Nanobody variants against a DUF3426 domain-containing protein

The target is a DUF3426 domain-containing protein from Gammaproteobacteria.

Target sequence: LSCTEIEKLKVRKIDANHTQFSGILLNQNDKSIELPNLKLIFATEPDKTEEIILTPQQYLVENLRDIQRIPSNTPFRFQFELNKSKKRLVNYRLEIVHP

Starting nanobody, numbered sequentially rather than by an antibody scheme: EVQLVESGGGLVQAGGSLRLSCAASGFTFSSAYMTWYRQAPGKEREWVAAISTRGSTDYADSVKGRFTISRDNSKNTVYLQMNSLKPEDTAVYYCNVIIPDPPLDNYGYWGQGTQVTVSS

Structure prediction before any mutation:
Amino acid sequence: LSCTEIEKLKVRKIDANHTQFSGILLNQNDKSIELPNLKLIFATEPDKTEEIILTPQQYLVENLRDIQRIPSNTPFRFQFELNKSKKRLVNYRLEIVHP
Amino acid sequence: EVQLVESGGGLVQAGGSLRLSCAASGFTFSSAYMTWYRQAPGKEREWVAAISTRGSTDYADSVKGRFTISRDNSKNTVYLQMNSLKPEDTAVYYCNVIIPDPPLDNYGYWGQGTQVTVSS
């Protein structure tokens, strides 16, 4: 479980209200794992931290719909959008929520 | 073009056995993690079993001890041996592969499926 990591995180402003996060979940275990929730921790101002939980239904890209487990040692892409008006992110961190 | 073609489904009585095959083409099979899923009428697809490039296997709890996944890289084929079949195993069985495509995209490919029907 600690052998699953987020890699190649990319953050891109799509429009005034939407920021796209994408990257790879890499499961380094010998067997597949259940799709985890992700937690985005972010701020638009230095002292104002917010958290949101992303479920698989929210981060699975269209061509991975219906997938229920992360394959062993196969780069597994995720993507989601943060709908937050106007402000550029001051900082952010994305974590895997372990059961 | 990536293609996955399942075969070996059919009608079988409870307690019986079937062996499913998934013939693969259009990608480097020996480098691919292969998965079987199934879908019963009116339900979402359910993960069943998987086999890694190194041959490590994994199974859903509902099929452990009854199903065996295997692969033959020389034939680009993955198999699912299903023993001690139960009516709740009735479903369309799908072969699945996830192929990384640079720069970070993944494409999930599915076969057409093969129907398995287990009668009481």
């Amino acid at each position: 479980l600690s052998c699953t990591e987020i890699e190649k995180l990319k953050v891109r402003k799509i429009d005034a209200n939407h920021t796209q996060f994408s990257g790879i979940l890499l499961n380094q275990n010998d067997k597949s794992i259940e799709l985890p929730n992700l937690k985005l921790i972010f701020a638009t101002e230095p002292d104002k931290t917010e958290e949101i939980i992303l479920t698989p239904q929210q981060y699975l890209v269209e061509n991975l719909r219906d997938i229920q487990r992360i394959p062993s040692n196969t780069p597994f892409r995720f993507q989601f959008e943060l709908n937050k008006s106007k402000k550029r992110l001051v900082n952010y961190r994305l974590e895997i929520v372990h059961p | 073009e990536v293609q996955l073609v399942e075969s070996g489904g059919g009608l079988v009585q409870a307690g019986g056995s079937l062996r499913l095959s998934c013939a693969a083409s259009g990608f480097t099979f020996s480098s691919a993690y292969m998965t079987w899923y199934r879908q019963a009428p009116g339900k979402e697809r359910e993960w069943v079993a998987a086999i890694s490039t190194r041959g490590s296997t994994d199974y859903a709890d509902s099929v452990k001890g009854r199903f065996t996944i295997s692969r033959d890289n020389s034939k680009n084929t993955v198999y699912l041996q299903m023993n001690s079949l139960k009516p709740e195993d009735t479903a369309v069985y799908y072969c699945n592969v996830i192929i990384p495509d640079p720069p970070l995209d993944n494409y999930g490919y599915w076969g057409q499926g093969t129907q398995v029907t287990v009668s009481s």

All structures and binding effects here are computed predictions, not measurements.

1. Q: Does L104N + G108A, in the binder's CDR3, undermine what the starting design does well? A: No, it is predicted to build on it. N104 gives up leucine's contacts with target K8 and I24 and only grazes R77. A108 meets target I67 and forms a backbone hydrogen bond to N63, while binder N106 loses its bonds to N63 and R77. Neither mutation can be credited alone. This variant becomes the parent, the best design so far.

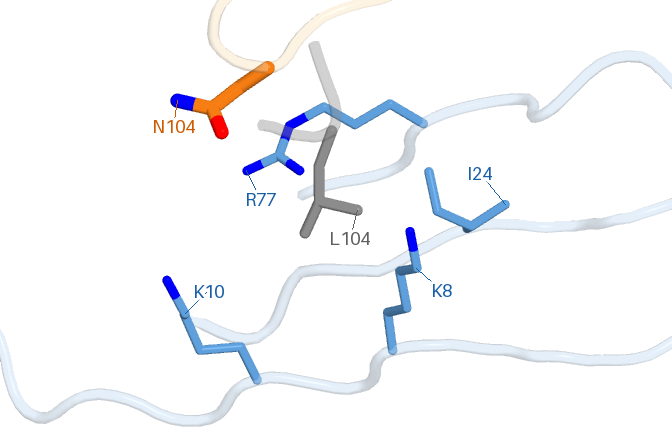
L104N near target K8, K10, I24 and R77, with the old side chain gray, the new one orange and target residues blue. Dashes in these pictures mark polar contacts in a single prediction; some don't hold up in repeat predictions, and the text doesn't count them.

2. Q: Does D58K, in CDR2, disrupt association with the target? A: Yes, severely: the prediction yields no reliable complex. D58 lies against target K31 and forms a salt bridge with R69. Lysine brings a positive charge to this already positive patch, so repulsion is a likely cause.

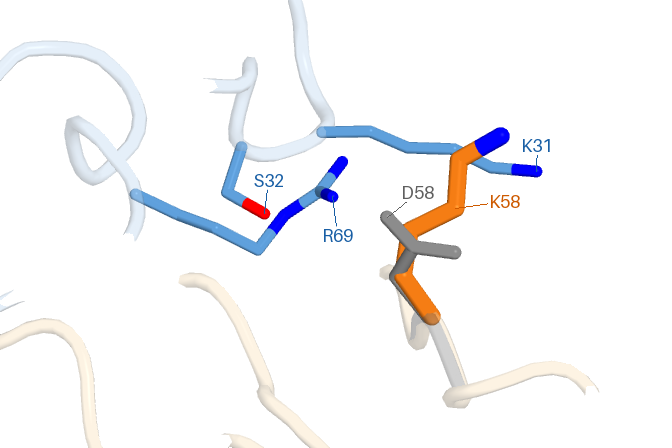
D58K overlaid on the parent's pose, with target K31, S32 and R69.

3. Q: Does Y33S + N96E, in CDR1 and CDR3, weaken or strengthen binding? A: Neither; predicted binding is about steady. Serine gives up most of tyrosine's contact with target S32, P71 and S72, while E96 rests against target I67. Binder S52 and S56 gain hydrogen bonds to target D30, and the D58 salt bridge disappears. Gains and losses may cancel, and the parent stays.

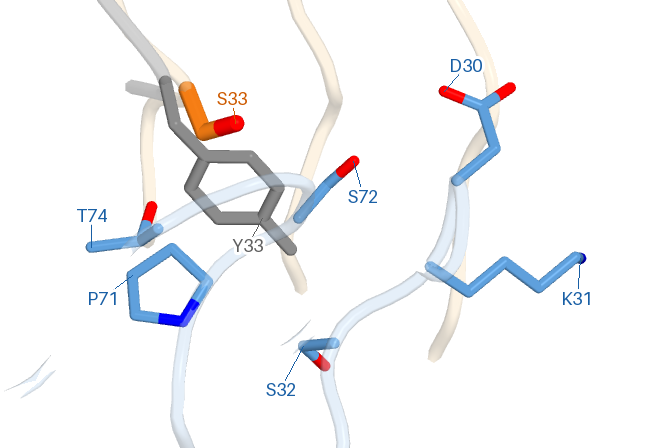
Y33S with target D30, K31, S32, P71, S72 and T74.

4. Q: Does A108D undermine the parent's hold on the target? A: Yes, badly, with no convincing complex predicted. Alanine's methyl group sits against target I67. Aspartate probably fits poorly because it puts a larger, charged group beside that hydrophobic side chain.

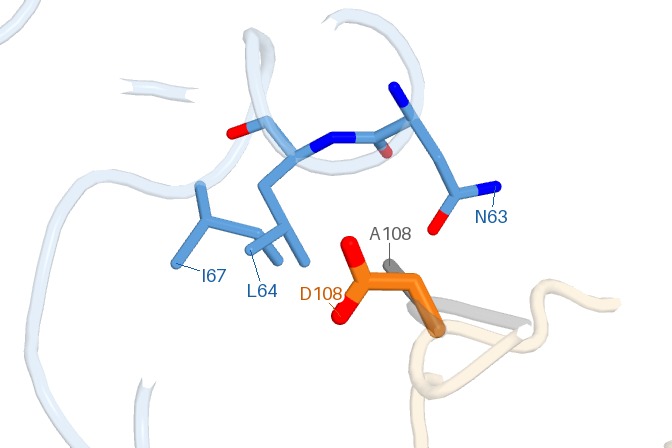
A108D overlaid on the parent's pose, with target N63, L64 and I67.

5. Q: Does D58R disrupt association? A: Yes, predicted association is far poorer, and no dependable pose emerges. Arginine, like lysine, reverses the charge facing target K31 and R69. The shared result supports repulsion, although both side chains are also longer than aspartate.

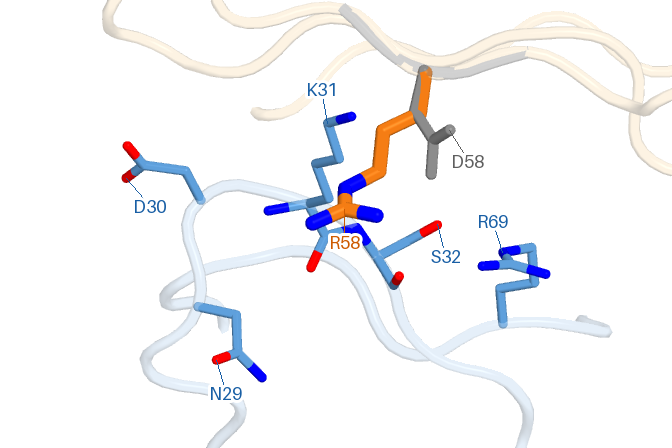
D58R overlaid on the parent's pose, with target N29, D30, K31, S32 and R69.

6. Q: Does Y33W + A108L weaken or strengthen binding? A: It greatly weakens predicted binding, leaving no trustworthy pose. Both mutations add bulk, one facing target S32, P71 and S72, the other facing N63 and I67. Crowding is plausible, but this pair cannot show at which site.

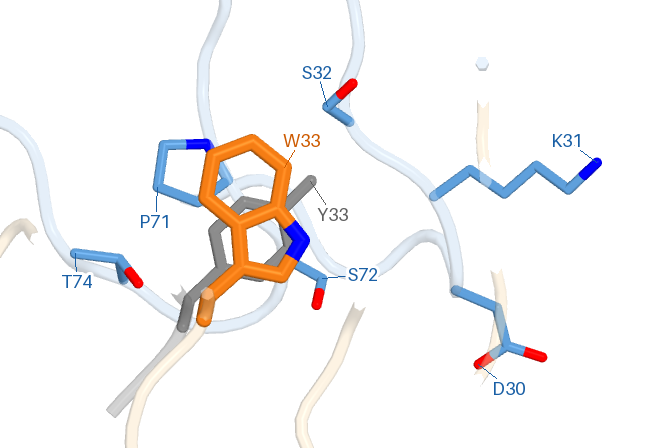
Y33W with target D30, K31, S32, P71, S72 and T74.

7. Q: Does N104F undermine the parent's fit? A: No, it is predicted to keep pace. Phenylalanine only brushes target R77, as asparagine does, so the ring apparently finds little surface to bury. Binder D58 loses its contact with target K31. The parent keeps N104.

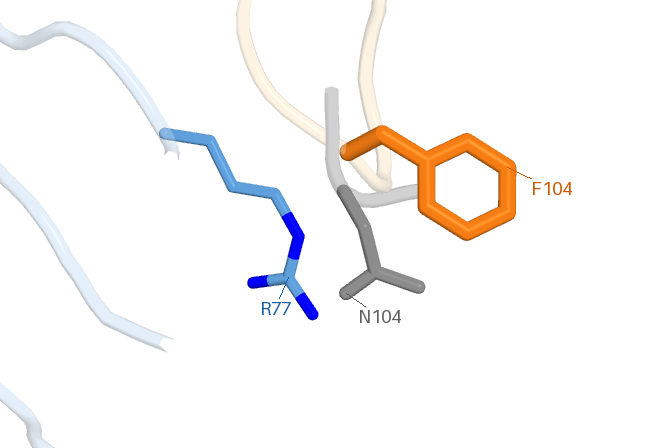
N104F with target R77.

8. Q: Does A108L on its own disrupt association? A: Yes, the model predicts a large setback. Leucine still touches target I67, but the backbone hydrogen bond to N63 goes, as do binder D105's packing against target R77 and binder W110's against target D66. A new bond from binder S56 to target D30 does not compensate. The extra bulk may displace CDR3, and this mutation alone could account for variant 6.

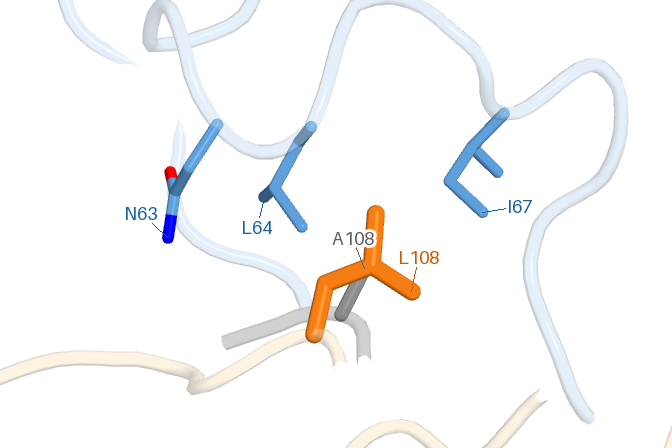
A108L with target N63, L64 and I67.

9. Q: Does Y107F, in CDR3, weaken or strengthen binding? A: Neither; computed binding holds steady. Both rings lie against target N63, which suggests that the hydroxyl contributes little. The parent keeps Y107.

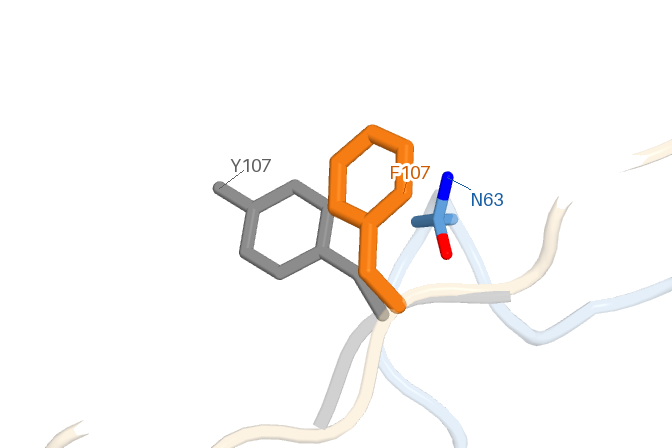
Y107F with target N63.

10. Q: Does A108W undermine what the parent does well? A: Yes, heavily, and the model cannot place the binder reliably. Tryptophan is probably too large and rigid to sit by target I67 while the binder's backbone stays bonded to N63. As with leucine, being hydrophobic is not enough.

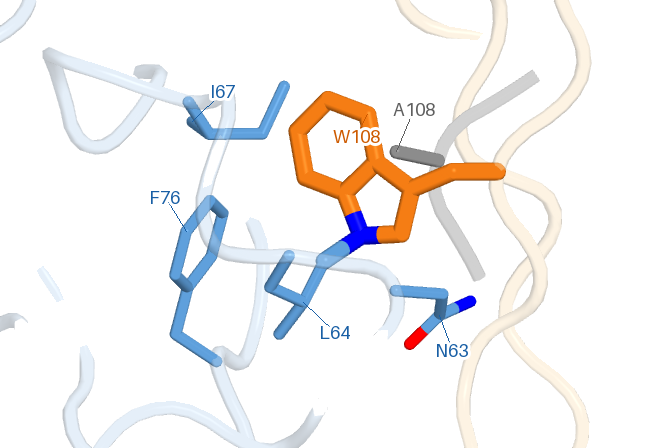
A108W with target N63, L64, I67 and F76.

11. Q: Does T57S + I98T, in CDR2 and CDR3, disrupt association? A: Yes, predicted association suffers. Position 57 only skims target K31 either way. I98 nestles among target I67, P71 and F76, whereas the smaller, more polar threonine keeps only F76. Binder D105 also loses its packing against target R77. Poorer hydrophobic filling is the likelier cause, though neither mutation is tested alone.

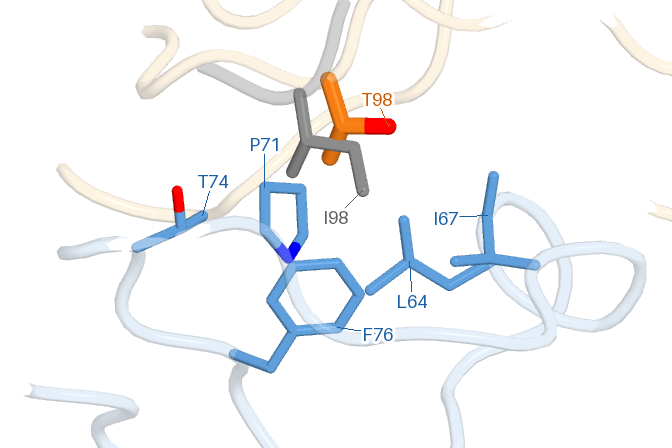
I98T with target L64, I67, P71, T74 and F76.

12. Q: Does N104L + Y107F weaken or strengthen binding? A: Neither, according to the prediction. The restored leucine, like asparagine, hardly reaches target R77. F107 eases away from target N63, and binder S56 gains a hydrogen bond to target D30. In this parent, position 104 seems to contribute little, and neither mutation is kept.

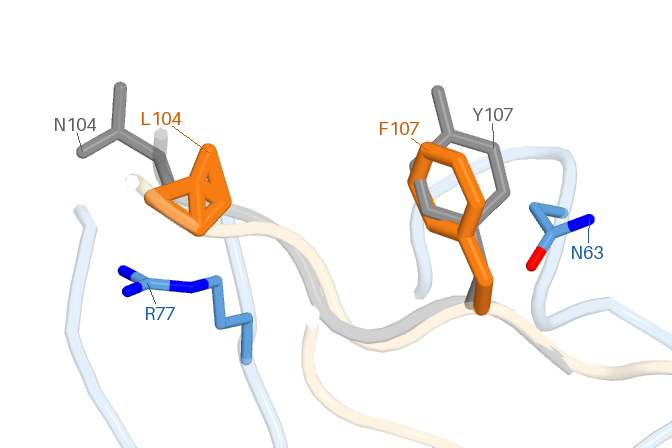
Y107F and N104L with target N63 and R77.

13. Q: Does N106T + A108G, both in CDR3, undermine the parent's strengths? A: No, it is predicted to build on them. Threonine keeps asparagine's hydrogen bond to the backbone of target P75 and adds contact with L64, T74 and F76, which its methyl group may favor. Glycine gives up target I67 but still bonds to N63, backbone to backbone. Binder W47, D58 and D105 lose some packing. The credit belongs to the pair, and this variant becomes the parent.

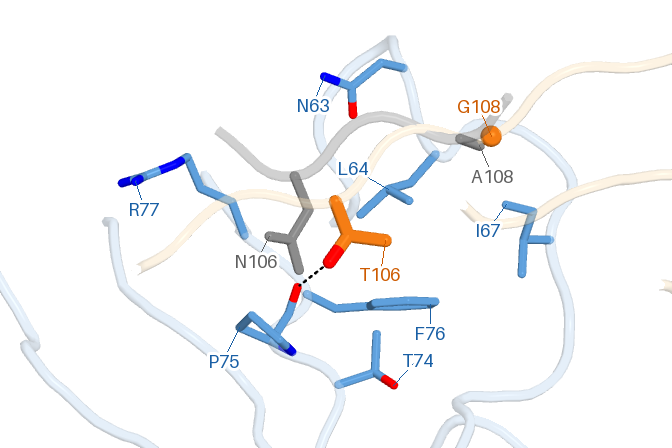
N106T and A108G with target N63, L64, I67, T74, P75, F76 and R77.

14. Q: Does D105E + G108R, in CDR3, disrupt association? A: Yes, modelled association is poorer. E105 keeps the salt bridge with target R77 and adds a hydrogen bond to N63. R108 keeps its backbone bond to target N63, spreads across N63, L64, R65 and I67, and bonds to the R65 backbone. Binder N104 loses packing against target K8. These mostly richer contacts do not explain the decline, and either mutation could be responsible.

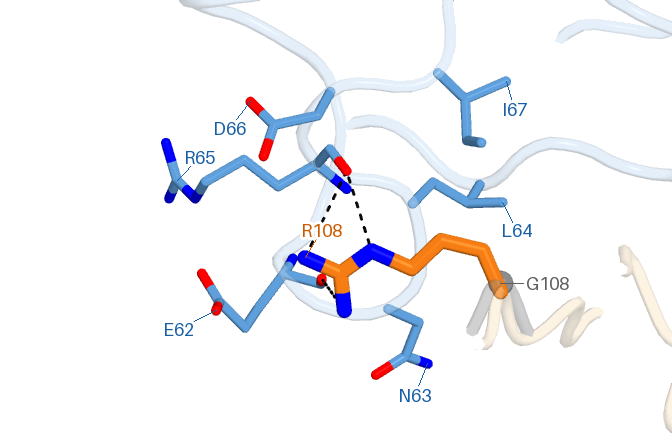
G108R with target E62, N63, L64, R65, D66 and I67.

15. Q: Does G108D weaken or strengthen binding? A: It weakens predicted binding sharply, and no credible complex forms. Glycine bonds to target N63 through its backbone alone. Aspartate now fares badly in two different parents, consistent with a site that suits neither its size nor its charge.

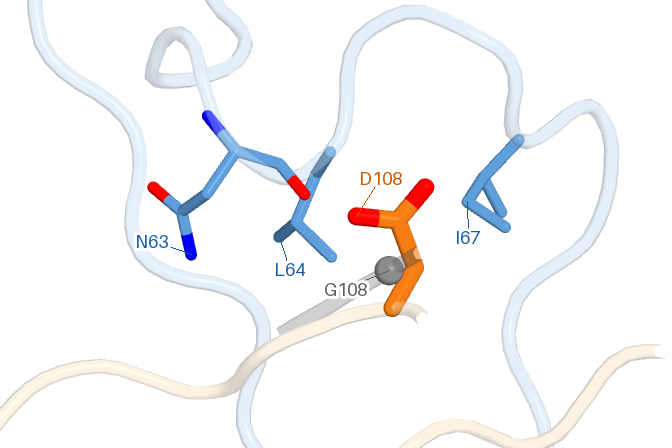
G108D with target N63, L64 and I67.

16. Q: Does N104Q undermine the parent's hold? A: Yes, by a wide predicted margin. In this parent, N104 hydrogen-bonds to target K8 and touches K8 and I24. The longer glutamine keeps only the K8 contact, and binder T106 loses target T74 and F76, although binder D58, P100 and T106 gain other contacts. CDR3 may be shifting. Since leucine and phenylalanine are tolerated in the earlier parent, size alone is an unlikely explanation.

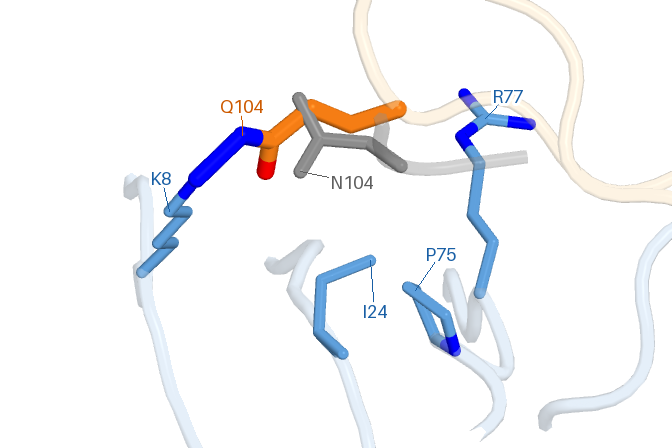
N104Q with target K8, I24, P75 and R77.

17. Q: Does Y33A, in CDR1, disrupt association? A: No, it is predicted to promote association. Alanine gives up tyrosine's hydrogen bond to target S32 and only grazes P71, S72 and T74. In CDR2, S56 gains hydrogen bonds to target D30 and K31, and the T57 backbone bonds to K31. Binder D58 loses its salt bridge with target R69, and binder N104 lets go of target K8. Removing the ring may let CDR2 settle closer, as variant 3 hints, though with no net gain there. Y33A is kept.

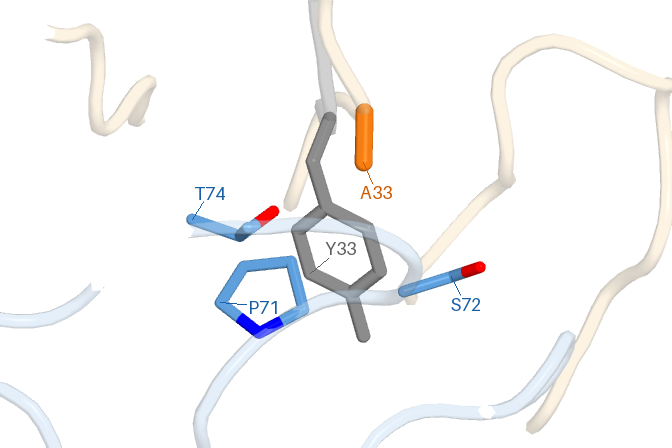
Y33A with target P71, S72 and T74, the parent overlaid on the variant's pose.

Variant 17 is the best design overall, with a confidently modelled interface and far better predicted binding than the start. It carries Y33A + L104N + N106T, with position 108 back at glycine.

Final sequence: EVQLVESGGGLVQAGGSLRLSCAASGFTFSSAAMTWYRQAPGKEREWVAAISTRGSTDYADSVKGRFTISRDNSKNTVYLQMNSLKPEDTAVYYCNVIIPDPPNDTYGYWGQGTQVTVSS

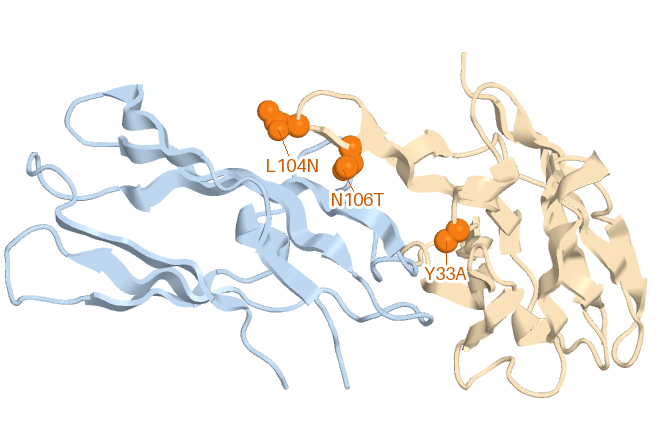
The final complex, with the target pale blue, the binder pale orange and side chains that differ from the start as orange spheres.

What does this target want from a binder? In CDR3, the predictions favor hydrophobic I98 against target I67, P71, T74 and F76, with P100 beside target P75. They favor acidic D105 paired with target R77, T106 along target P75 and R77, and an aromatic ring at 107 against target N63. Binder position 108 does best as glycine or alanine, with its backbone bonded to target N63.

Elsewhere, the predictions favor alanine over tyrosine at binder position 33, with S56, T57 and D58 hydrogen-bonding to the target's D30 to S32 loop. Binder framework residues Y37, R45 and W47 hold target Q68, and W110 covers target D66 and I67, though none of these is varied.

The predictions argue against lysine or arginine at 58, aspartate or bulky side chains at 108, glutamine at 104 and, less certainly, threonine at 98. They favor a good overall fit above any single added contact, since the final design improves even while giving up a salt bridge.